# Minibinder variants against the flagellar protein FliT

The target was the flagellar protein FliT from Fictibacillus.

Target sequence: MGTISRLLEITQQLSAHVMKGLPKDDRELYIQRVNELLDQREAFLEEIPAHFTEEEKRQGLAILQLNEGFEPELDRQLKEIKMDIMLMNQKKTQSAHYANPYASVSGDGMFFDKKN

Starting binder: SEENLSAEEMREALSLSGQRKALAEVRSEYTALPFAKRVPGMSLDKAVAKFKKEFSKVAAKVTPEQTREAVRQAL

Predicted starting complex, target first:
Amino acid sequence: MGTISRLLEITQQLSAHVMKGLPKDDRELYIQRVNELLDQREAFLEEIPAHFTEEEKRQGLAILQLNEGFEPELDRQLKEIKMDIMLMNQKKTQSAHYANPYASVSGDGMFFDKKN
Amino acid sequence: SEENLSAEEMREALSLSGQRKALAEVRSEYTALPFAKRVPGMSLDKAVAKFKKEFSKVAAKVTPEQTREAVRQAL
């Protein structure tokens, strides 16, 4: 099985995993699996040939289509997870802030809302 | 061009570098948080038991005292 066929197989697994949606329990295991699949795929990116056969062109376009299809859902899932973590930290900060007057410091920045 | 697929275009599209960075940040934050924050209302003892159950297979080689302290700090 060539490199492009392996990339297609991993990308299909990524798409299937992400498109199931975020589970309610064990989100850490879910995220770990996404990372494992992305790591496996990353390892093959350096092996992509400079020239494609006709079959490899068809597989490559399928890979790109699958990747484009699940990428927005993955982005949405990451935003939801970050929101949940931020809310948990906000509850902790409210309690700790009242007890610990020096708060914060380093705070430059979680402004990642750039307009183009 | 779109008719001639390029290896460089594939590497760039498939890298998902922004998402991988965000995933690494989320993983780090989840590893630092005990179970209690993911299931509100859970007692400390139940959170410790659930933490040990969920992470024992992943070689979470921490003592019960380290586990209780991590859960306590999260509450």

All structures and effects on binding described here were computed by a prediction model, not measured.

## Round 1: Met10→Trp

Met10→Trp, in the binder's first helix, was predicted to strengthen binding and became the running best. Methionine had touched target Ile48, Phe52, Gly60, Ile63 and Leu64; in a shifted pose, tryptophan lay against Phe52, Gly60 and Leu61. Glycine leaves room on a helix surface, which a broad ring may fill well. Binder Leu14 also gained contact with target Gly60 and Leu64.

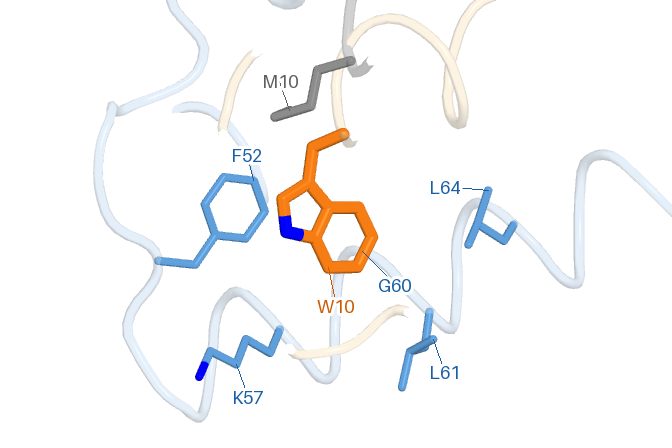
Met10→Trp, with the old side chain gray, the new one orange, and target Phe52, Lys57, Gly60, Leu61 and Leu64 blue. Only one of the repeated predictions is pictured each time, with dashes for its possible hydrogen bonds; a bond that most other predictions lack is treated as absent in the text.

## Round 2: Leu5→Trp and Leu23→Trp

Predicted affinity rose with Leu5→Trp and Leu23→Trp, and both were kept. The pose shifted, and loop position 5, previously without a stable partner, reached target Leu64. In the binder's second helix, Leu23 had met target Val34, Asn35 and Leu78. Tryptophan spread across Ile31, Val34, Leu38, Leu74, Gln77, Leu78 and Ile81, its backbone hydrogen-bonding to Asn35. Covering this largely hydrophobic patch plausibly helped, though neither mutation was tested alone.

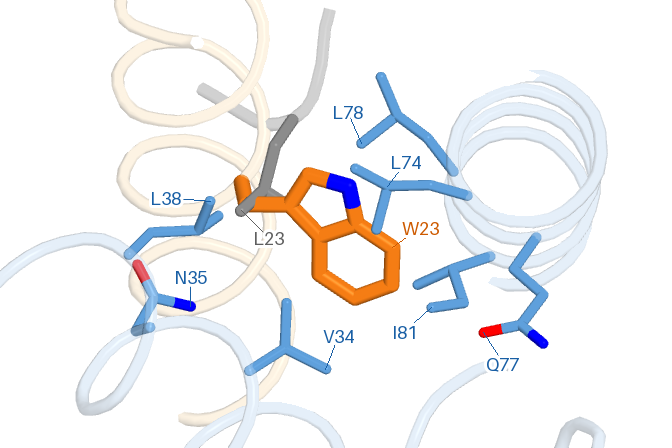
Leu23→Trp among target Val34, Asn35, Leu38, Leu74, Gln77, Leu78 and Ile81.

## Round 3: Arg68→Leu

Arg68→Leu left predicted binding about the same and was not kept. Although the pose moved, neither side chain at this position in the binder's fifth helix steadily engaged FliT.

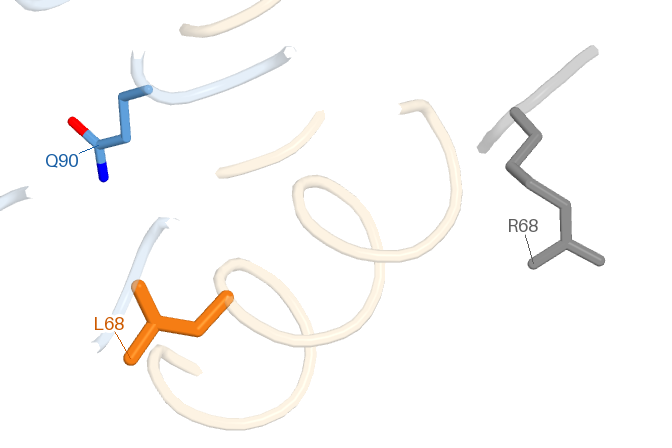
Arg68→Leu, shown with target Gln90.

## Round 4: Ala24→Ser, Tyr30→Ala and Leu44→Ala

The modelled interaction got weaker with Ala24→Ser, Tyr30→Ala and Leu44→Ala, so the running best stood. Tyr30, in the binder's second helix, had covered target Arg27, Glu28, Ile31 and Ile85, whereas alanine only grazed Ile85. Binder position 24 kept its backbone hydrogen bond to target Asn35, and position 44 had no lasting contact either way. The missing ring is the likeliest cause, but it was not isolated, and the pose also changed.

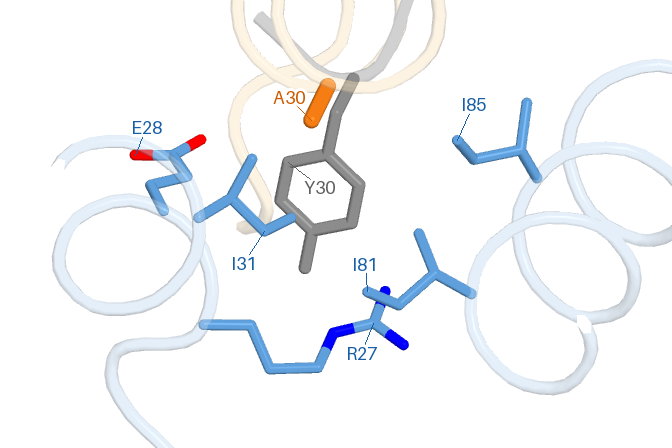
Tyr30→Ala beside target Arg27, Glu28, Ile31, Ile81 and Ile85.

## Round 5: Leu16→Val and Lys46→Asn

The variant carrying Leu16→Val and Lys46→Asn was predicted to bind more weakly and was dropped. Leu16, early in the binder's second helix, had reached target Leu38, Arg41, Asn67, Phe70 and Glu71. Valine, shorter and less suited to helices, retained only Glu71 as the pose shifted. Binder position 46 also lost its salt bridge to target Asp25, so this round alone could not separate the two effects.

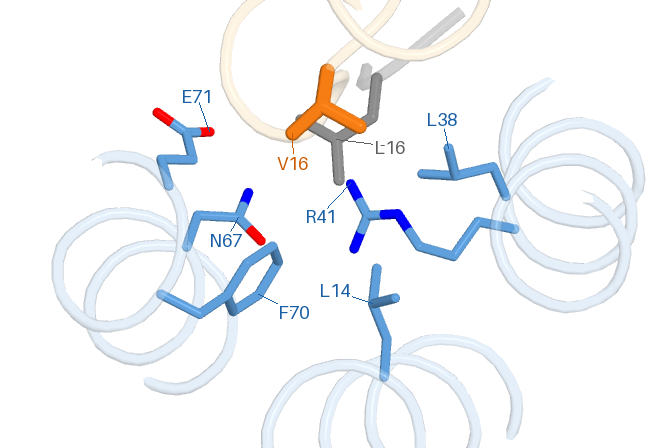
Leu16→Val with target Leu14, Leu38, Arg41, Asn67, Phe70 and Glu71.

## Round 6: Arg20→Phe

Arg20→Phe made little difference to predicted affinity, and arginine stayed. From the binder's second helix, both side chains rested against target Leu38, Asp39 and Glu42, but phenylalanine could not form the salt bridge to Asp39. New contacts in the shifted pose, including binder Tyr30 against target Met88, may have compensated.

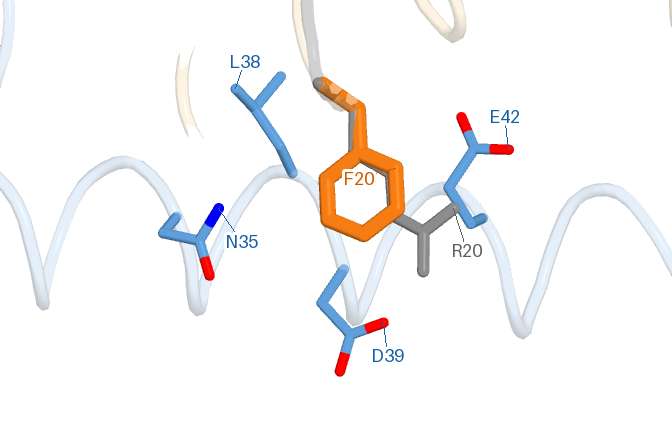
Arg20→Phe facing target Asn35, Leu38, Asp39 and Glu42.

## Round 7: Glu3→Arg, Lys46→Gln and Ala59→Leu

Together, Glu3→Arg, Lys46→Gln and Ala59→Leu were level with the running best by the score and were not adopted. The pose moved, and target Lys57 traded a hydrogen bond with the binder's backbone at position 3 for one with binder Asn4. Position 59 remained without a partner. The salt bridge from position 46 to target Asp25 vanished at no net cost, suggesting that Leu16→Val had mattered more in round 5.

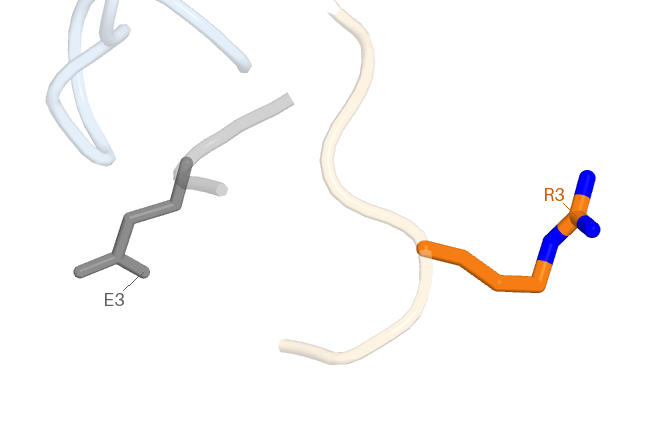
Glu3→Arg, with no target residue near enough to draw.

## Round 8: Pro34→Asn

With Pro34→Asn the binder was predicted to bind more tightly, giving a new running best. Proline, late in the second helix, had only brushed target Lys92. Asparagine, whose amide can donate hydrogen bonds, formed one with target Glu28. In the adjusted pose, binder Thr31 also bonded to that glutamate, binder Arg27 bonded to target Asn35, and binder Tyr30 reached target Met88. These gains apparently outweighed the lost backbone bonds from binder Trp23 and Ala24 to target Asn35.

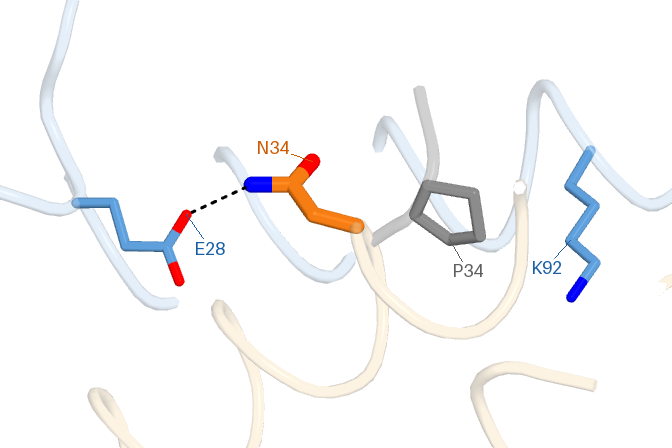
Pro34→Asn with target Glu28 and Lys92.

## Round 9: Glu2→Tyr

Predicted binding held steady with Glu2→Tyr, which was not carried forward. In the binder's opening loop, glutamate had touched target Leu61, and tyrosine added Lys57. Extra contact from a probably flexible chain end may be worth little.

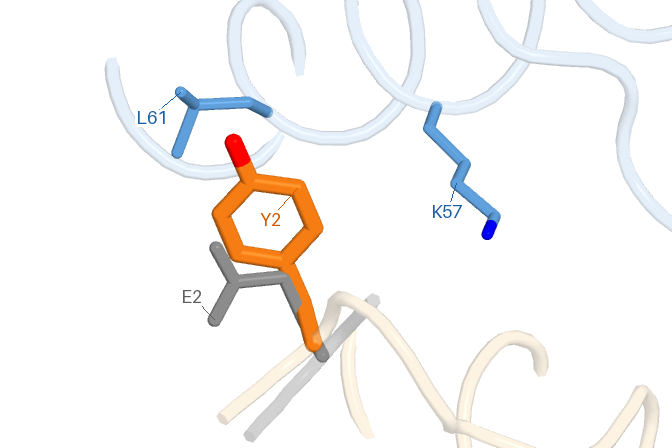
Glu2→Tyr next to target Lys57 and Leu61.

## Round 10: Leu33→Ala

Leu33→Ala was predicted to weaken binding, so leucine remained. From the binder's second helix it had spanned target Ile85 and Met88, while alanine reached only Met88. Reduced hydrophobic cover may explain the decline, though other contacts also changed, including loss of the hydrogen bond between binder Arg27 and target Asn35.

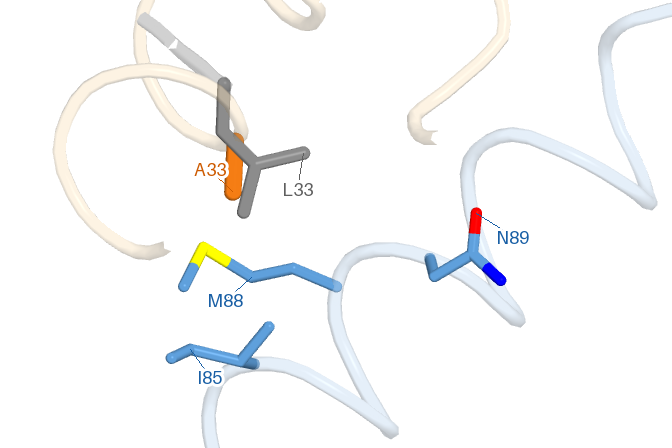
Leu33→Ala opposite target Ile85, Met88 and Asn89.

## Round 11: Glu2→Tyr and Leu33→Ala

The combination of Glu2→Tyr and Leu33→Ala was inferior by the score and was discarded. Tyrosine again added target Lys57, alanine again gave up target Ile85, and binder Arg27 lost its bond to target Asn35. This matched the single mutations, one neutral and the other unfavorable.

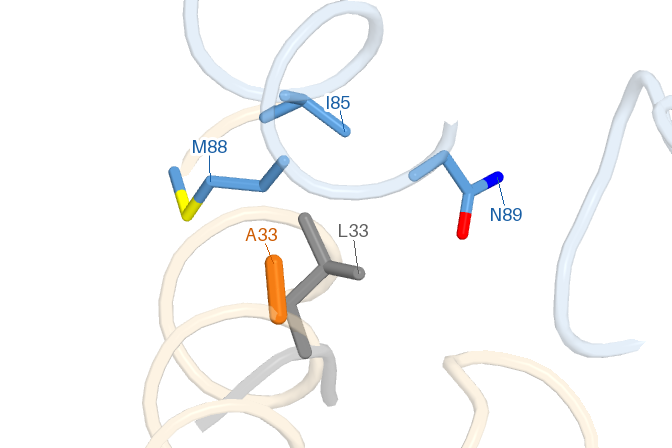
Leu33→Ala in the double mutant, with target Ile85, Met88 and Asn89.

## Round 12: Leu75→Glu

Predicted affinity fell sharply with Leu75→Glu, and the running best was retained. The binder's last residue went from skimming target Lys92 to forming a salt bridge with target Arg6, outside the main site. Meanwhile, binder Lys61 lost its salt bridge to target Asp39, and binder Ala74 its backbone bond to target Lys92. The charge may have drawn the tail into a poorer arrangement, but the contacts do not fully explain so large a drop.

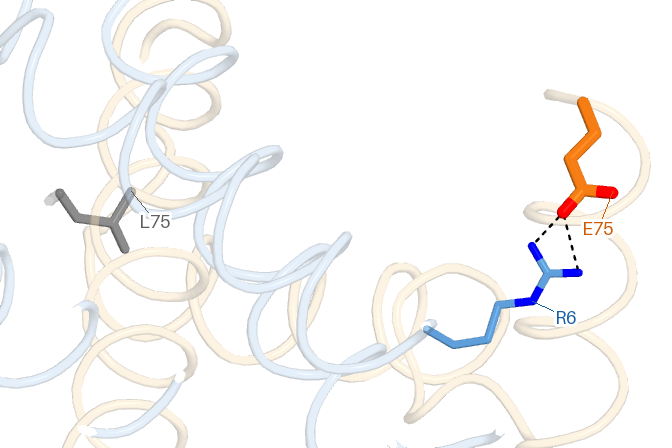
Leu75→Glu with target Arg6.

## Round 13: Gln73→Asn

The modelled interaction was essentially unchanged by Gln73→Asn, which was set aside. Both amides, in the binder's fifth helix, made only glancing contact with target Asn89, so there was probably little to lose.

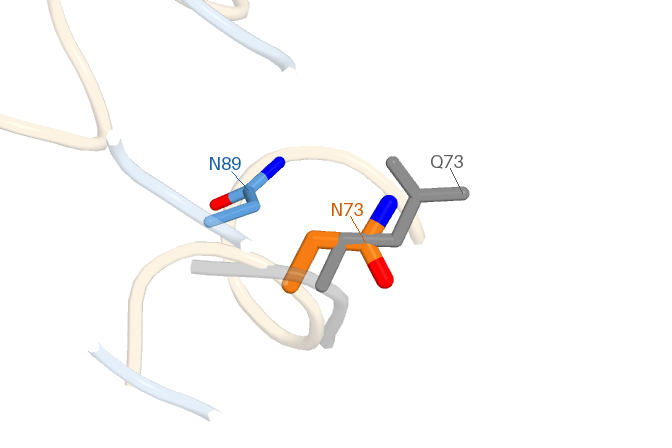
Gln73→Asn near target Asn89.

## Round 14: Trp10→Tyr, Arg20→Asn and Leu75→Gln

Trp10→Tyr, Arg20→Asn and Leu75→Gln were together predicted to weaken binding greatly, and none was kept. The smaller ring at position 10 held target Phe52 but lost Lys57 and Gly60. Asparagine at 20 touched target Leu38 and hydrogen-bonded to its backbone, but gave up Asp39 and Glu42. Position 75 left target Lys92, and the binder's opening loop lost contacts too. Several losses probably added up, with no single mutation shown to be responsible.

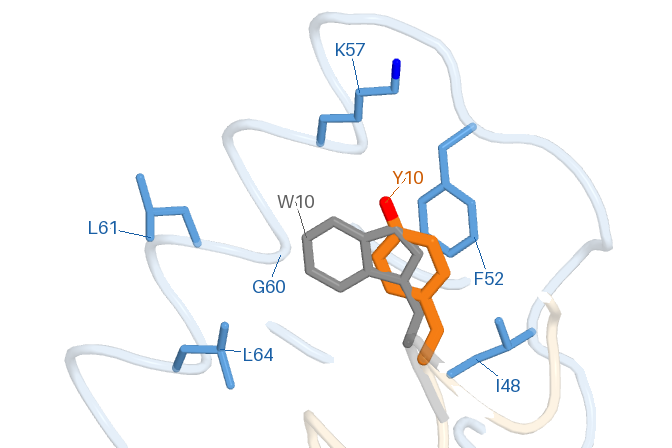
Trp10→Tyr with target Ile48, Phe52, Lys57, Gly60, Leu61 and Leu64.

## Round 15: Arg20→Lys and Glu29→Lys

With Arg20→Lys and Glu29→Lys, predicted affinity fell, and the pair was rejected. Binder Lys20 preserved arginine's contacts, including the salt bridge to target Asp39, and position 29 still touched target Ile85, so local contacts offer no clear explanation. Elsewhere, binder Arg11 and Leu16 lost target Leu45 and Asn67, respectively.

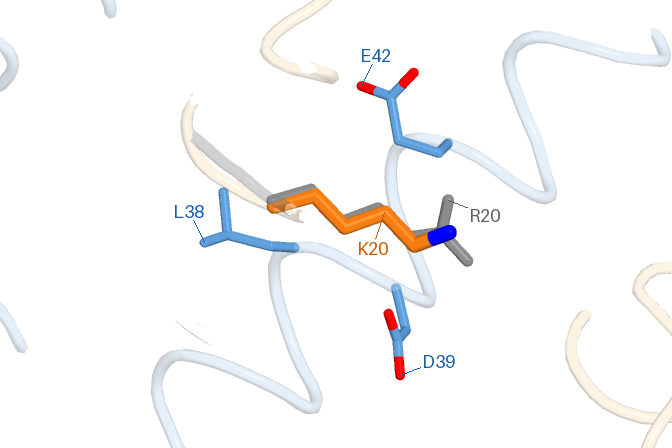
Arg20→Lys against target Leu38, Asp39 and Glu42.

## Round 16: Arg27→Gln, Leu33→Ala and Ser56→Pro

The variant with Arg27→Gln, Leu33→Ala and Ser56→Pro was superior by the score, and all three were kept. Glutamine, in the binder's second helix, lost target Gln32 but retained Ile31 and the hydrogen bond to Asn35. Binder Ala33 again touched only target Met88, and position 56 stayed off the interface.

Binder Trp23 and Ala24 regained their backbone bonds to target Asn35, as in rounds 10 and 11, but this time position 27 kept its bond as well. That may have offset the otherwise unfavorable alanine, although an indirect effect of proline cannot be excluded.

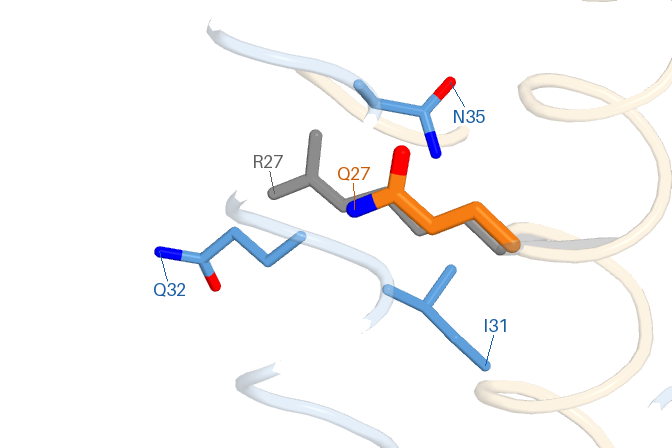
Arg27→Gln beside target Ile31, Gln32 and Asn35.

## The overall best and what FliT favors

The round 16 design was the overall best, predicted to bind far more tightly than the start. It carried Leu5→Trp, Met10→Trp, Leu23→Trp, Arg27→Gln, Leu33→Ala, Pro34→Asn and Ser56→Pro.

Final binder: SEENWSAEEWREALSLSGQRKAWAEVQSEYTAANFAKRVPGMSLDKAVAKFKKEFPKVAAKVTPEQTREAVRQAL

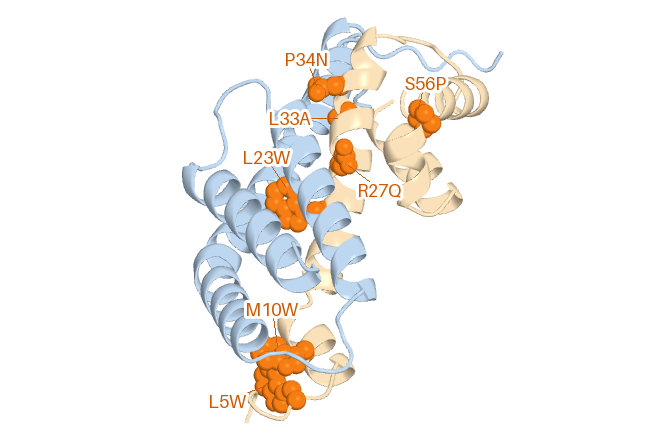
The final complex, with the target pale blue, the binder pale orange, and side chains that differ from the start as orange spheres.

The predictions favor large hydrophobic side chains along the binder's first two helices. The clearest case is Trp10, over target Phe52 and Gly60. Combined mutations also support Trp23 between target Val34 and Leu78, Leu16 near target Phe70, Tyr30 across target Ile31 and Ile85, and loop residue Trp5 on target Leu64.

Around that core, they favor amides that make hydrogen bonds: Asn34 to target Glu28 and, less certainly, Gln27 to target Asn35. Binder position 20 accepted arginine or phenylalanine, so reach across target Leu38, Asp39 and Glu42 may matter more than charge.

The predictions argue against glutamate at binder position 75 and, more tentatively, against smaller residues at 10, 16, 20 or 30, or lysines at both 20 and 29. Leucine beat alanine at position 33 in the direct comparison, so Ala33 is best regarded as tolerated alongside Gln27 and Pro56.